# Charge and shape at a helix–strand site: an antibody Fv against an ArsR/SmtB-family repressor

The target is a metalloregulator, a transcription factor of the ArsR/SmtB family from the Bacillus cereus group; the chain used here may be only one domain of it. Proteins of this family typically sit on DNA as repressors and let go when they bind metal ions.

Target sequence: MSYIIQLIFHSRIQYGVGYMEWKKYERISRELRVFSHPVRISIIRELIRCEECSVTELCNILELSQSTISQHLWRLKSCNIVMSRRSENVRIYWACHAQVKQITAILMRG

The binder is an antibody Fv, a heavy and a light variable domain. Residues are numbered straight along each chain as shown, not by an antibody numbering scheme.

Starting binder, heavy and light: VH: EVQLQESGPGLVKPGGSLSLSCAASGFTLEDYRMSWVRQTPERGLEWVAYIRTDGKSGYAPSTVKGRFTVSRDNAKNTLYLQMNSLTSEDTAVYYCAATDVIWGRQPKYWGQGTLVTVSS VL: DIQMTQSPASLSASVGDRVTITCRASENVEFLLAWYQQKPGKSPKLLVYNADNLDEGVPSRFSGSGSGTDFSLTISSLQPEDFATYYCQHSWAEPLTFGSGTKLEIK

In silico complex, binder last:
């Protein structure tokens, strides 16, 4: 195999990950970083179990302050791990990311 | 294989009571949100009741409020719907349905349905 | 309650045709919309969840699209086994209401 052919082959390997695929790896990496926190894992687990909860309900279940729970929910929402809607005077949250929920369930059995 | 099987059809006079059951196999019923959905030609598919994985239940408001009770027996892997004070408007095919809450919020697995007829 | 309006109510088409049915929600449900197929005498079968994700085992000729309030289900090349009634359902907030259905008849 000539040197030039080997360089072309090696170059194709180096560019095997396209711009769109690299963006996907970056998104997944960010999701995993946000997931890997004890409070955020516990929030996700509770949202799987109760299907949806208010901030007050999560505070009562997890025995954490409203400011703590709200901060972690904001981080989870920024990565589309949770969603929320307004119901009258309260904001209701649920876990909407199937793969993150699957990882949580696997690890909690584990 | 995930399967849901409702009890057989029922005929009840107005004001009467009926208990429906739904036996689940191929999954642990306790891990799923379980729902009762009914269907008529006039009203289509209508949500009736649910029981969440945490045991919290809910009911369709003005049509079933106070008359119906959803429950489950985790040891028997069976969902129930107790229906009291039945009227002709409760005549429908009743389905049990299961939602895998890890995966989504909509029902995925459905029973075959059972006909409930309320008539004089 | 969120109302789901389907159109058309019924539709006739030939094998091989491309068919699109629509569903409109009375409120923003984001992407939380499902499509079900129901054949006579059978229970509903999940086809599409979260607007555009095919359920496992659903043929690739089915596709869903839309977000917010306007959604559609497309069958790219209609097959004889696709004769059924199709329902949309949102999962944004309880109650999880269904559309009135679209009956698809094969010519």
């Amino acid at each position: 195999m000539s040197y030039i052919i080997q360089l072309i082959f090696h170059s194709r390997i180096q560019y095997g990950v396209g711009y769109m695929e690299w963006k996907k790896y970056e998104r997944i990496s960010r999701e995993l970083r946000v997931f890997s926190h004890p409070v955020r894992i516990s929030i996700i687990r509770e949202l799987i179990r109760c299907e949806e909860c208010s901030v007050t309900e999560l505070c009562n279940i997890l025995e954490l302050s409203q400011s703590t729970i709200s901060q972690h929910l904001w981080r989870l929402k920024s990565c589309n791990i949770v969603m929320s809607r307004r119901s009258e005077n309260v904001r209701i949250y649920w876990a909407c990311h199937a793969q993150v929920k699957q990882i949580t369930a696997i690890l909690m059995r584990g | 294989e995930v399967q849901l099987q409702e009890s057989g059809p029922g005929l009840v006079k107005p004001g009467g009571s009926l208990s429906l059951s739904c036996a689940a196999s191929g999954f642990t019923l306790e891990d799923y949100r379980m729902s009762w959905v009914r269907q008529t030609p006039e009203r289509g598919l209508e949500w009736v009741a649910y029981i969440r994985t945490d045991g919290k239940s809910g009911y369709a408001p003005s049509t079933v409020k106070g008359r119906f009770t959803v429950s489950r027996d985790n040891a028997k892997n069976t969902l129930y719907l107790q229906m009291n004070s039945l009227t002709s408007e409760d005549t429908a095919v009743y389905y049990c349905a299961a939602t895998d809450v890890i995966w989504g919020r909509q029902p995925k697995y459905w029973g075959q349905g059972t006909l409930v007829t309320v008539s004089s | 309650d969120i109302q789901m309006t389907q159109s058309p109510a019924s539709l006739s088409a030939s094998v091989g045709d491309r068919v699109t049915i629509t569903c409109r929600a009375s409120e923003n449900v984001e992407f939380l919309l499902a499509w079900y197929q129901q054949k006579p005498g059978k229970s509903p079968k999940l086809l599409v969840y979260n607007a555009d994700n095919l359920d496992e085992g659903v043929p690739s000729r089915f596709s869903g699209s839309g977000s917010g309030t306007d959604f559609s289900l497309t069958i790219s090349s209609l097959q004889p086994e696709d004769f059924a009634t199709y329902y949309c359902q949102h999962s944004w907030a309880e109650p999880l209401t269904f559309g009135s259905g679209t009956k698809l008849e094969i010519k």

The site combines three kinds of surface. Target Glu51 and Glu52 form an acidic loop beside the helical residues Ile48, Arg49 and Cys50. A second helical stretch offers Ala98, Lys101, Gln102 and Ala105, which is partly greasy and partly polar. Strand residues Met83, Ser84, Arg85 and Trp94 complete the patch.

In the starting model, the heavy chain covered the acidic loop and the helices. Heavy Arg33 and heavy Arg105 formed salt bridges with target Glu51 and Glu52, and heavy Ile102 lay against the second helical stretch. The light chain covered the strands, chiefly through light Trp92. Nobody has measured binding for any of these proteins: the structures and the verdicts on affinity alike are computed.

Each mutant below is compared with the incumbent, the best design up to that point.

## Heavy Asp54→Glu / Val101→Phe / Arg105→Tyr

On the matter of heavy Asp54→Glu / Val101→Phe / Arg105→Tyr, binding was predicted to suffer badly, and the starting design remained the incumbent. Before the edits, heavy Asp54 in CDR-H2 packed on target Cys50. In CDR-H3, Val101 lay against Glu51 and made a backbone hydrogen bond to Lys101, while Arg105 paired with Glu52 and packed on Trp94, despite having target Arg85 nearby. None of the three replacements could be placed with confidence. Tyrosine cannot supply the positive charge that faced Glu52, which may be part of the trouble, but three simultaneous edits cannot be told apart.

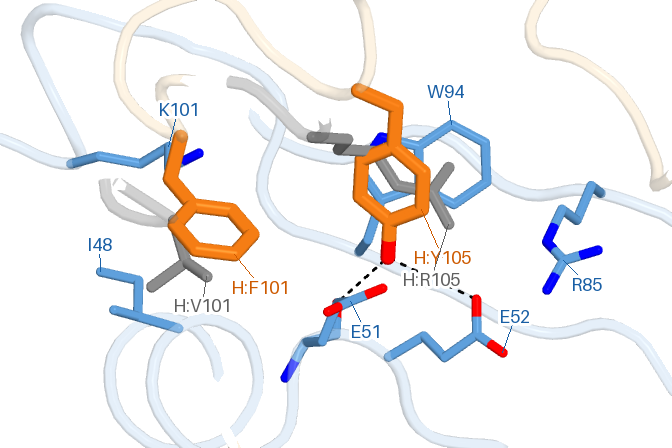
Heavy Arg105→Tyr and Val101→Phe near target Glu51, Glu52, Arg85, Trp94 and Lys101, with the old side chains gray, the new ones orange and the target's residues blue. These views use one predicted model apiece and draw its polar contacts as dashes; the discussion ignores those that don't recur across predictions.

## Light Trp92→Asp

Light Trp92→Asp: the predicted call was far worse, and the incumbent stood. This CDR-L3 tryptophan had packed on target Arg85 and Trp94, and its backbone had hydrogen-bonded to Arg85. The model gave no reliable position for the aspartate. An acidic group near Arg85 might look attractive on charge alone, but aspartate is small and has no aromatic face to set against Trp94, which probably matters more here.

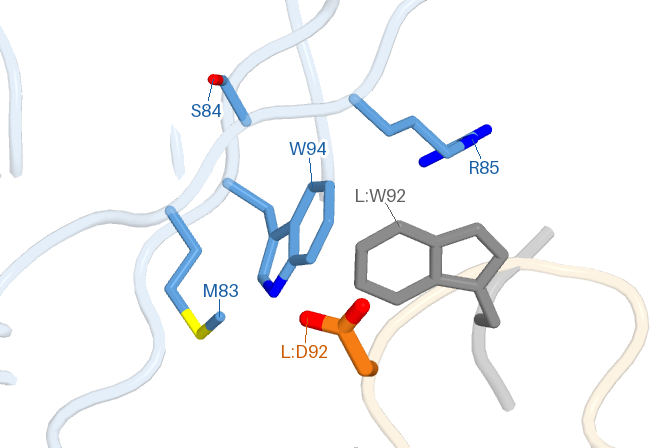
Light Trp92→Asp beside target Met83, Ser84, Arg85 and Trp94.

## Heavy Thr53→Met

Binding of the binder after heavy Thr53→Met was predicted to be better than that of the incumbent, so this mutant was carried forward. In CDR-H2, the threonine side chain had hydrogen-bonded to the backbone of target Arg49. Methionine gave that up for only light contact with Ile48, Arg49 and Glu51, while neighboring heavy Arg52 gained packing on Glu52. These contacts do not clearly account for the improvement.

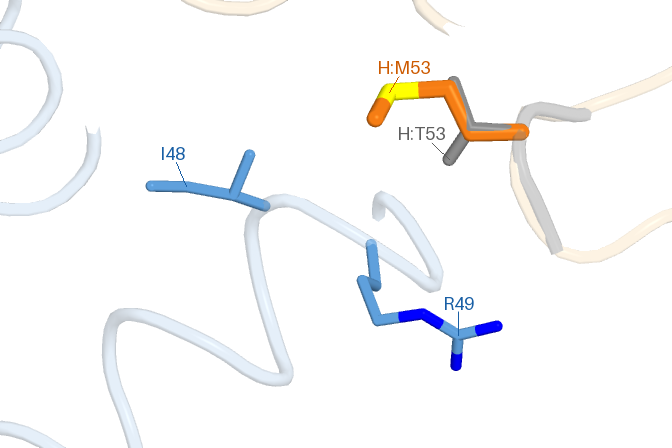
Heavy Thr53→Met next to target Ile48 and Arg49.

## Heavy Ile102→Leu

The binder bearing heavy Ile102→Leu was predicted to stick to the target better than the incumbent, and it took over that role. Isoleucine, in CDR-H3, had packed on target Ile48, Lys101 and Gln102, with a backbone hydrogen bond to Lys101. Leucine kept Ile48 and Lys101, exchanged Gln102 for Ala105, and had its backbone bond to Gln102 instead. Neighboring heavy Trp103 lost its packing on Ala98. The two side chains are equally greasy and equal in size, so the different branching may simply let leucine settle better among these helical residues.

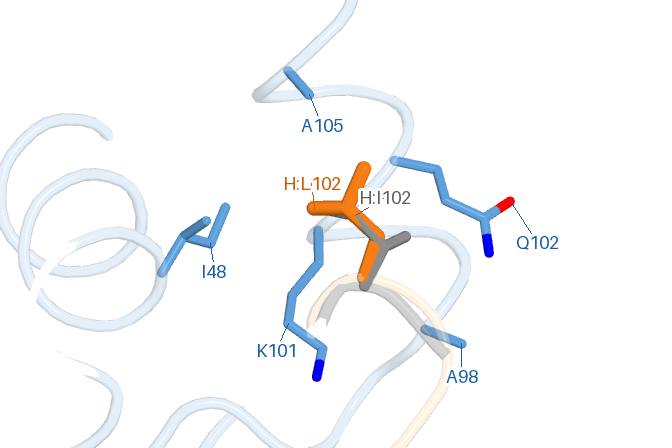
Heavy Ile102→Leu among target Ile48, Ala98, Lys101, Gln102 and Ala105.

## Heavy Arg33→Lys / light Trp92→Phe / light Ala93→Asp

Carrying heavy Arg33→Lys / light Trp92→Phe / light Ala93→Asp, the complex with the target appeared far less stable than the incumbent in the prediction, and the edits were dropped. Yet much of the local picture survived. Heavy Lys33 still packed on and paired with target Glu51, light Phe92 still covered Arg85 and Trp94 but without the backbone hydrogen bond, and light Asp93 gained a salt bridge with Arg85. Farther off, heavy Arg52 lost its salt bridges with Glu51 and Glu52, and heavy Val101 no longer packed on Glu51, although heavy Arg105 now paired with Glu51. The losses around the acidic loop may have outweighed the new light-chain pairing; which edit caused them is unclear.

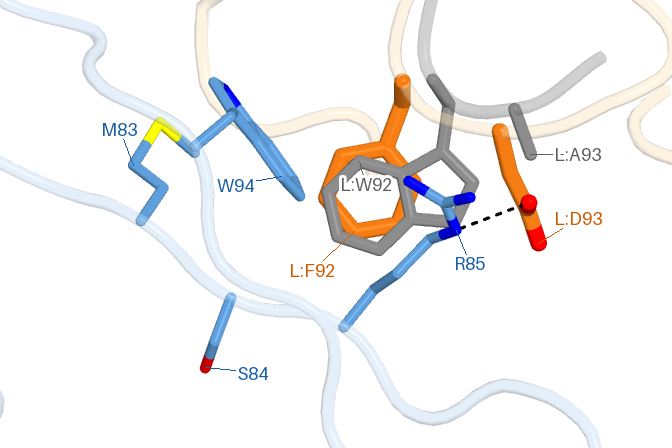
Light Trp92→Phe and Ala93→Asp facing target Met83, Ser84, Arg85 and Trp94.

## Heavy Leu102→Glu

With heavy Leu102→Glu, binding came out far weaker than for the incumbent, again by prediction, and the leucine stayed. It had packed on target Ile48, Lys101 and Ala105, with its backbone bonded to Gln102; the glutamate had no dependable modelled position. Target Lys101 could in principle attract an acid, but a charged group is poorly suited to the greasy surface of Ile48 and Ala105.

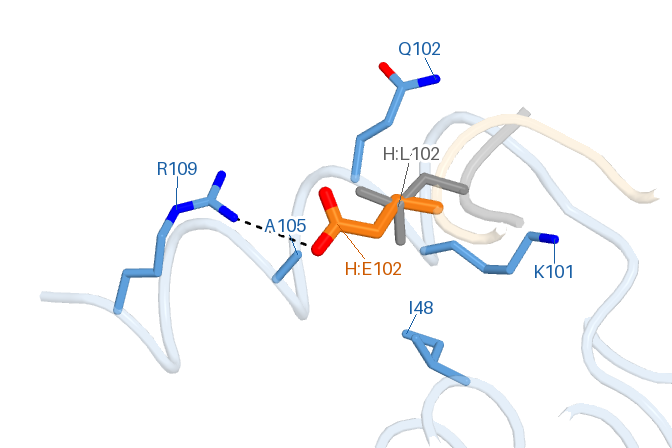
Heavy Leu102→Glu near target Ile48, Lys101, Gln102, Ala105 and Arg109.

## Heavy Arg52→Leu

On the matter of heavy Arg52→Leu, predicted binding suffered severely, and the incumbent was unchanged. By this stage, heavy Arg52 in CDR-H2 packed on both target Glu51 and Glu52 and formed salt bridges with each. Leucine retained only some packing on Glu51. The likely reason is plain: a neutral, greasy side chain cannot answer two acids.

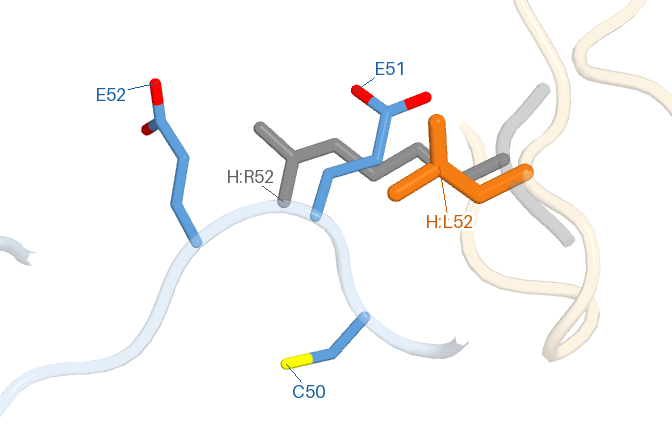
Heavy Arg52→Leu by target Cys50, Glu51 and Glu52.

## Heavy Arg52→Met

Heavy Arg52→Met: the call, also a prediction, was far worse, and arginine was kept. Methionine is longer and more flexible than leucine, but it ended in the same place, packing on target Glu51 with neither salt bridge. Extra reach without a positive charge apparently does not help here.

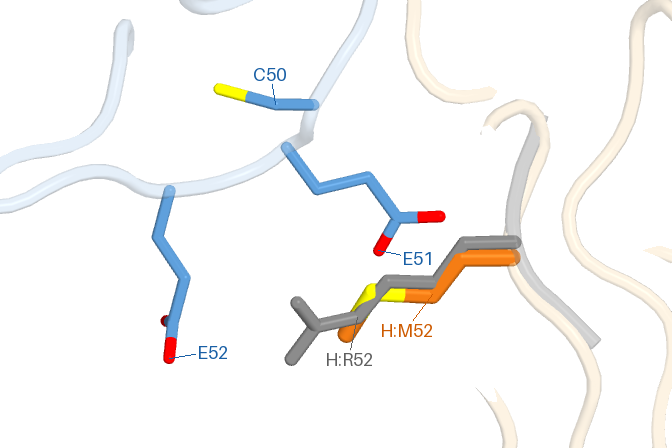
Heavy Arg52→Met by target Cys50, Glu51 and Glu52.

## Heavy Arg52→His / Asp54→Pro / Leu102→Glu

Binding of the binder after heavy Arg52→His / Asp54→Pro / Leu102→Glu was predicted to be far worse than that of the incumbent, which therefore stayed in place. The edits replaced the arginine that paired with target Glu51 and Glu52, the aspartate that packed on Cys50, and the leucine on Ile48, Lys101 and Ala105. No new side chain was placed convincingly. Leu102→Glu had already been predicted to be this damaging by itself, so it may suffice as an explanation; histidine and proline cannot be judged from this mutant.

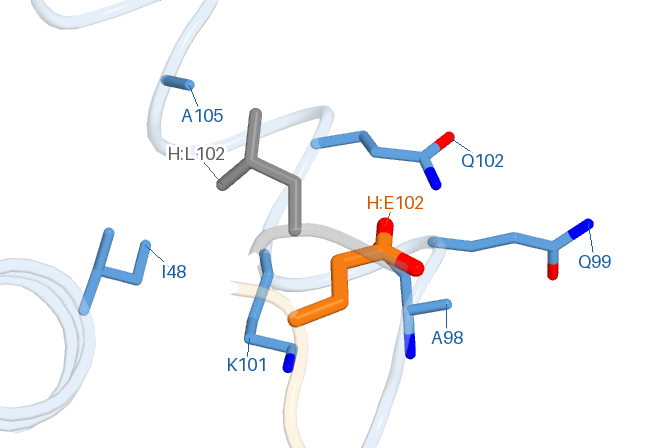
Heavy Leu102→Glu, with the mutant laid onto the earlier design's pose, near target Ile48, Ala98, Gln99, Lys101, Gln102 and Ala105.

## Heavy Arg105→Ala

The binder bearing heavy Arg105→Ala was predicted to stick to the target far worse than the incumbent, and the edit was not kept. This CDR-H3 arginine had paired with target Glu52 and packed on Trp94, while tolerating the like charge of Arg85. Alanine, which the model could not position confidently, has neither the charge nor the length to do the same. Here a single edit isolates the position, and the arginine appears to matter.

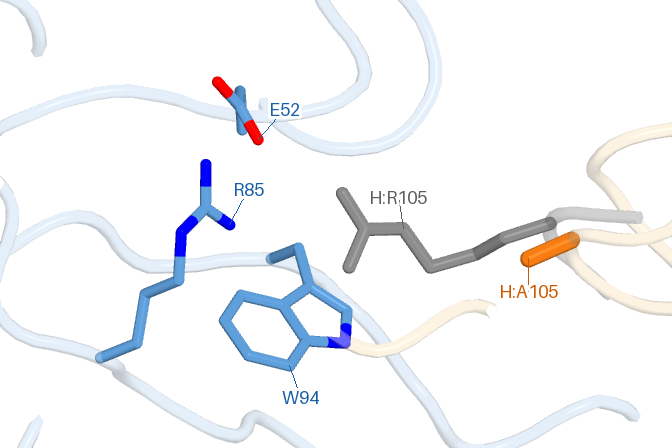
Heavy Arg105→Ala near target Glu52, Arg85 and Trp94.

## Heavy Arg52→Lys / Met53→Ser / Trp103→Val

Carrying heavy Arg52→Lys / Met53→Ser / Trp103→Val, the complex with the target appeared more stable than the incumbent in the prediction, and all three edits were carried forward. Heavy Lys52 gave up the arginine's salt bridges with target Glu51 and Glu52 but still packed on Glu51, and its side chain hydrogen-bonded to the backbone of Cys50. Ser53 replaced the methionine's light contacts with a side-chain hydrogen bond to the backbone of Arg49. In CDR-H3, Trp103 had packed on Gln102, whereas Val103 made only slight contact with Ala98, Lys101 and Gln102. Lysine keeps the positive charge that leucine and methionine lacked, which may be why it was tolerated, but the gain belongs to the trio.

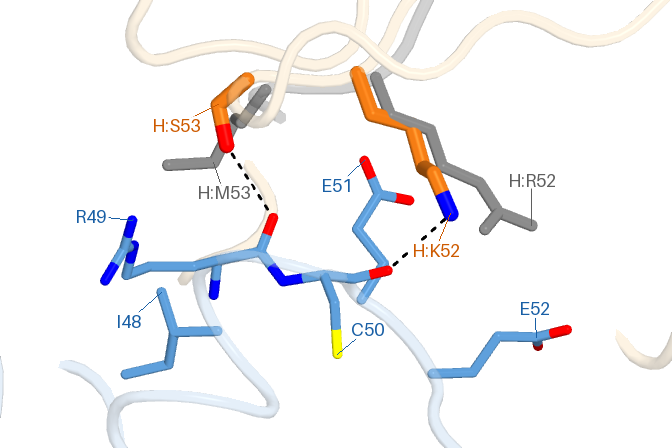
Heavy Arg52→Lys and Met53→Ser near target Ile48, Arg49, Cys50, Glu51 and Glu52.

## Heavy Arg33→Lys / light Trp92→Phe / light Glu94→Asn

With heavy Arg33→Lys / light Trp92→Phe / light Glu94→Asn, predicted binding came out about equal to the incumbent, which was retained. Heavy Lys33 kept both the packing and the salt bridge with target Glu51. Light Phe92 kept its packing on Arg85 and Trp94 as well as the backbone hydrogen bond to Arg85. Light Asn94 removed a negative charge that had sat near Glu52, leaving slight contact with Glu51 and Glu52. Elsewhere, heavy Lys52 gained packing on Cys50 and heavy Arg105 a salt bridge with Glu51, while heavy Val101 lost its packing on Glu51. The level result fits the conservation of positive charge at 33 and aromatic character at 92, though small effects could be canceling.

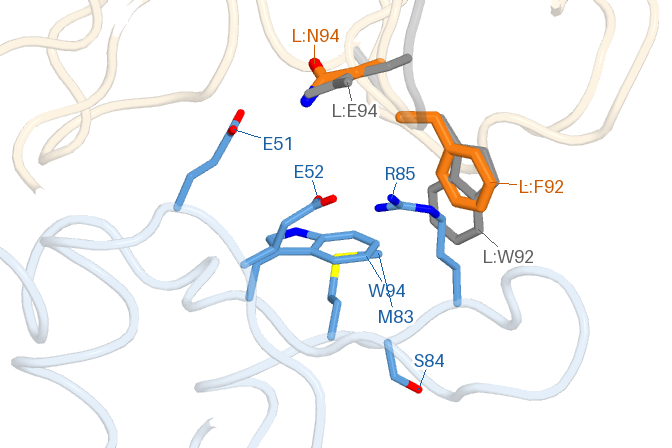
Light Trp92→Phe and Glu94→Asn near target Glu51, Glu52, Met83, Ser84, Arg85 and Trp94.

## Heavy Ser53→Met

On the matter of heavy Ser53→Met, binding was predicted to be essentially unaffected, and serine stayed. The edit exchanged the side-chain hydrogen bond to the backbone of target Arg49 for light contact with Ile48 and Arg49. The polar and the greasy option seem to balance at this position. By inference, the advantage of the earlier trio probably rested more on Lys52, Val103 or both than on Ser53.

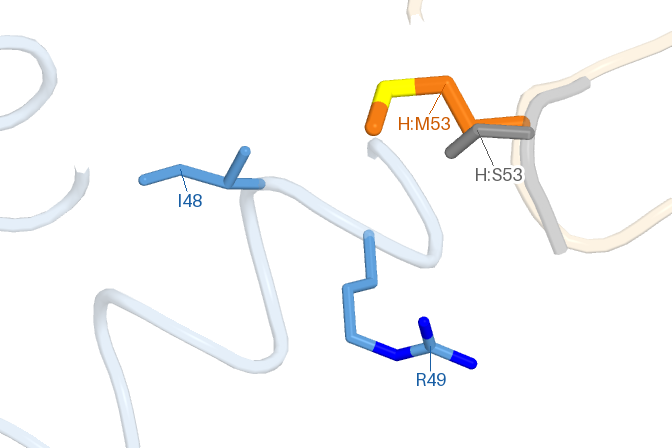
Heavy Ser53→Met next to target Ile48 and Arg49.

## Heavy Leu102→Phe

Heavy Leu102→Phe: the predicted call was far worse, and leucine was kept. Both side chains packed on target Ile48, Lys101 and Ala105, so the contacts do not explain the drop. Phenylalanine's bulkier, rigid ring may fit less comfortably, but that is only a guess from size.

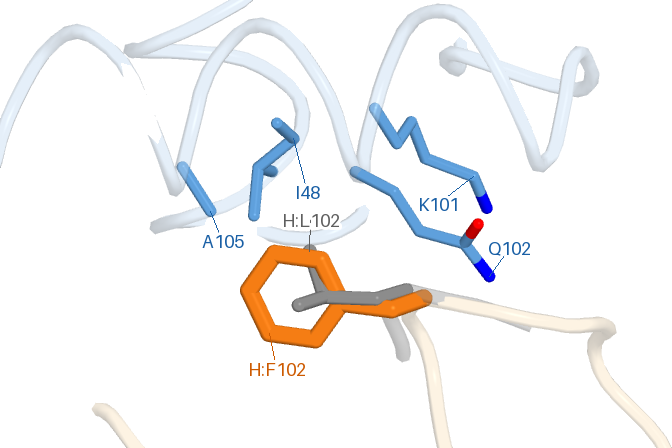
Heavy Leu102→Phe among target Ile48, Lys101, Gln102 and Ala105.

## Heavy Arg33→His

Binding of the binder after heavy Arg33→His was predicted to be far worse than that of the incumbent, so arginine remained. In CDR-H1 it had packed on target Glu51 and formed a salt bridge with it; the histidine could not be located with any certainty. Histidine is shorter and mostly uncharged at neutral pH, so it is probably a poor partner for this glutamate.

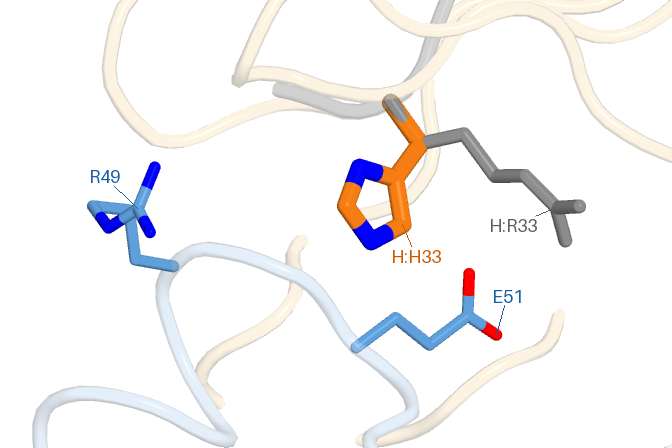
Heavy Arg33→His near target Arg49 and Glu51.

## The final design

The best design overall was the mutant that introduced heavy Lys52, Ser53 and Val103 on top of Leu102. Relative to the start, it carries heavy Arg52→Lys / Thr53→Ser / Ile102→Leu / Trp103→Val, with the light chain unchanged. It was predicted to bind far better than the starting design, and its interface was modelled with confidence.

Final binder, heavy and light: VH: EVQLQESGPGLVKPGGSLSLSCAASGFTLEDYRMSWVRQTPERGLEWVAYIKSDGKSGYAPSTVKGRFTVSRDNAKNTLYLQMNSLTSEDTAVYYCAATDVLVGRQPKYWGQGTLVTVSS VL: DIQMTQSPASLSASVGDRVTITCRASENVEFLLAWYQQKPGKSPKLLVYNADNLDEGVPSRFSGSGSGTDFSLTISSLQPEDFATYYCQHSWAEPLTFGSGTKLEIK

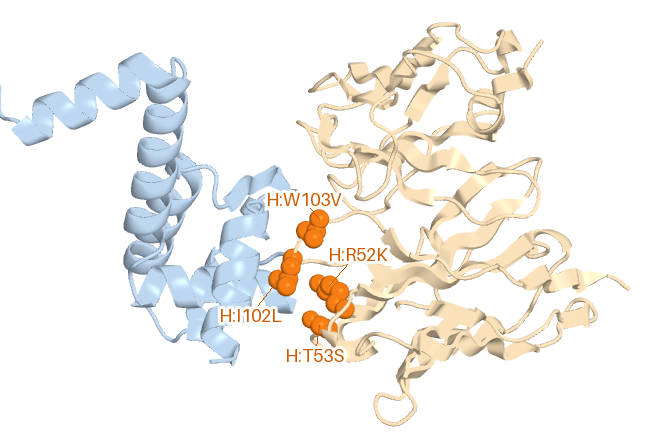
The whole final complex, with the target pale blue, the binder pale orange and the side chains that differ from the start shown as orange spheres.

## What this target wants from a binder

The predictions favor positive charge against the acidic loop of target Glu51 and Glu52. Heavy 105 should stay arginine: alanine alone was predicted to be very costly, and tyrosine failed in company. Heavy 33 wants arginine, with lysine a plausible substitute and histidine a poor one. Heavy 52 also needs a basic side chain; lysine appeared in the best design, whereas leucine and methionine each failed alone.

Against target Ile48, Lys101 and Ala105, heavy 102 favors a compact, greasy side chain. Leucine was predicted to beat isoleucine, while glutamate and phenylalanine both fared far worse, so neither charge nor added bulk is advisable.

Over target Arg85 and Trp94, light 92 favors an aromatic residue. Tryptophan is the safe choice, phenylalanine looked acceptable within one combination, and aspartate should be avoided. Aspartate at light 93 deserves caution: its combination failed despite a new salt bridge, though the blame is unproven.

Heavy 53 is more forgiving, with serine and methionine predicted to be about equal. Valine at heavy 103 and asparagine at light 94 were compatible with good predictions, but neither was tested alone. The broader lesson is to match charge and shape first: a new contact, even a salt bridge, did not guarantee stronger predicted binding.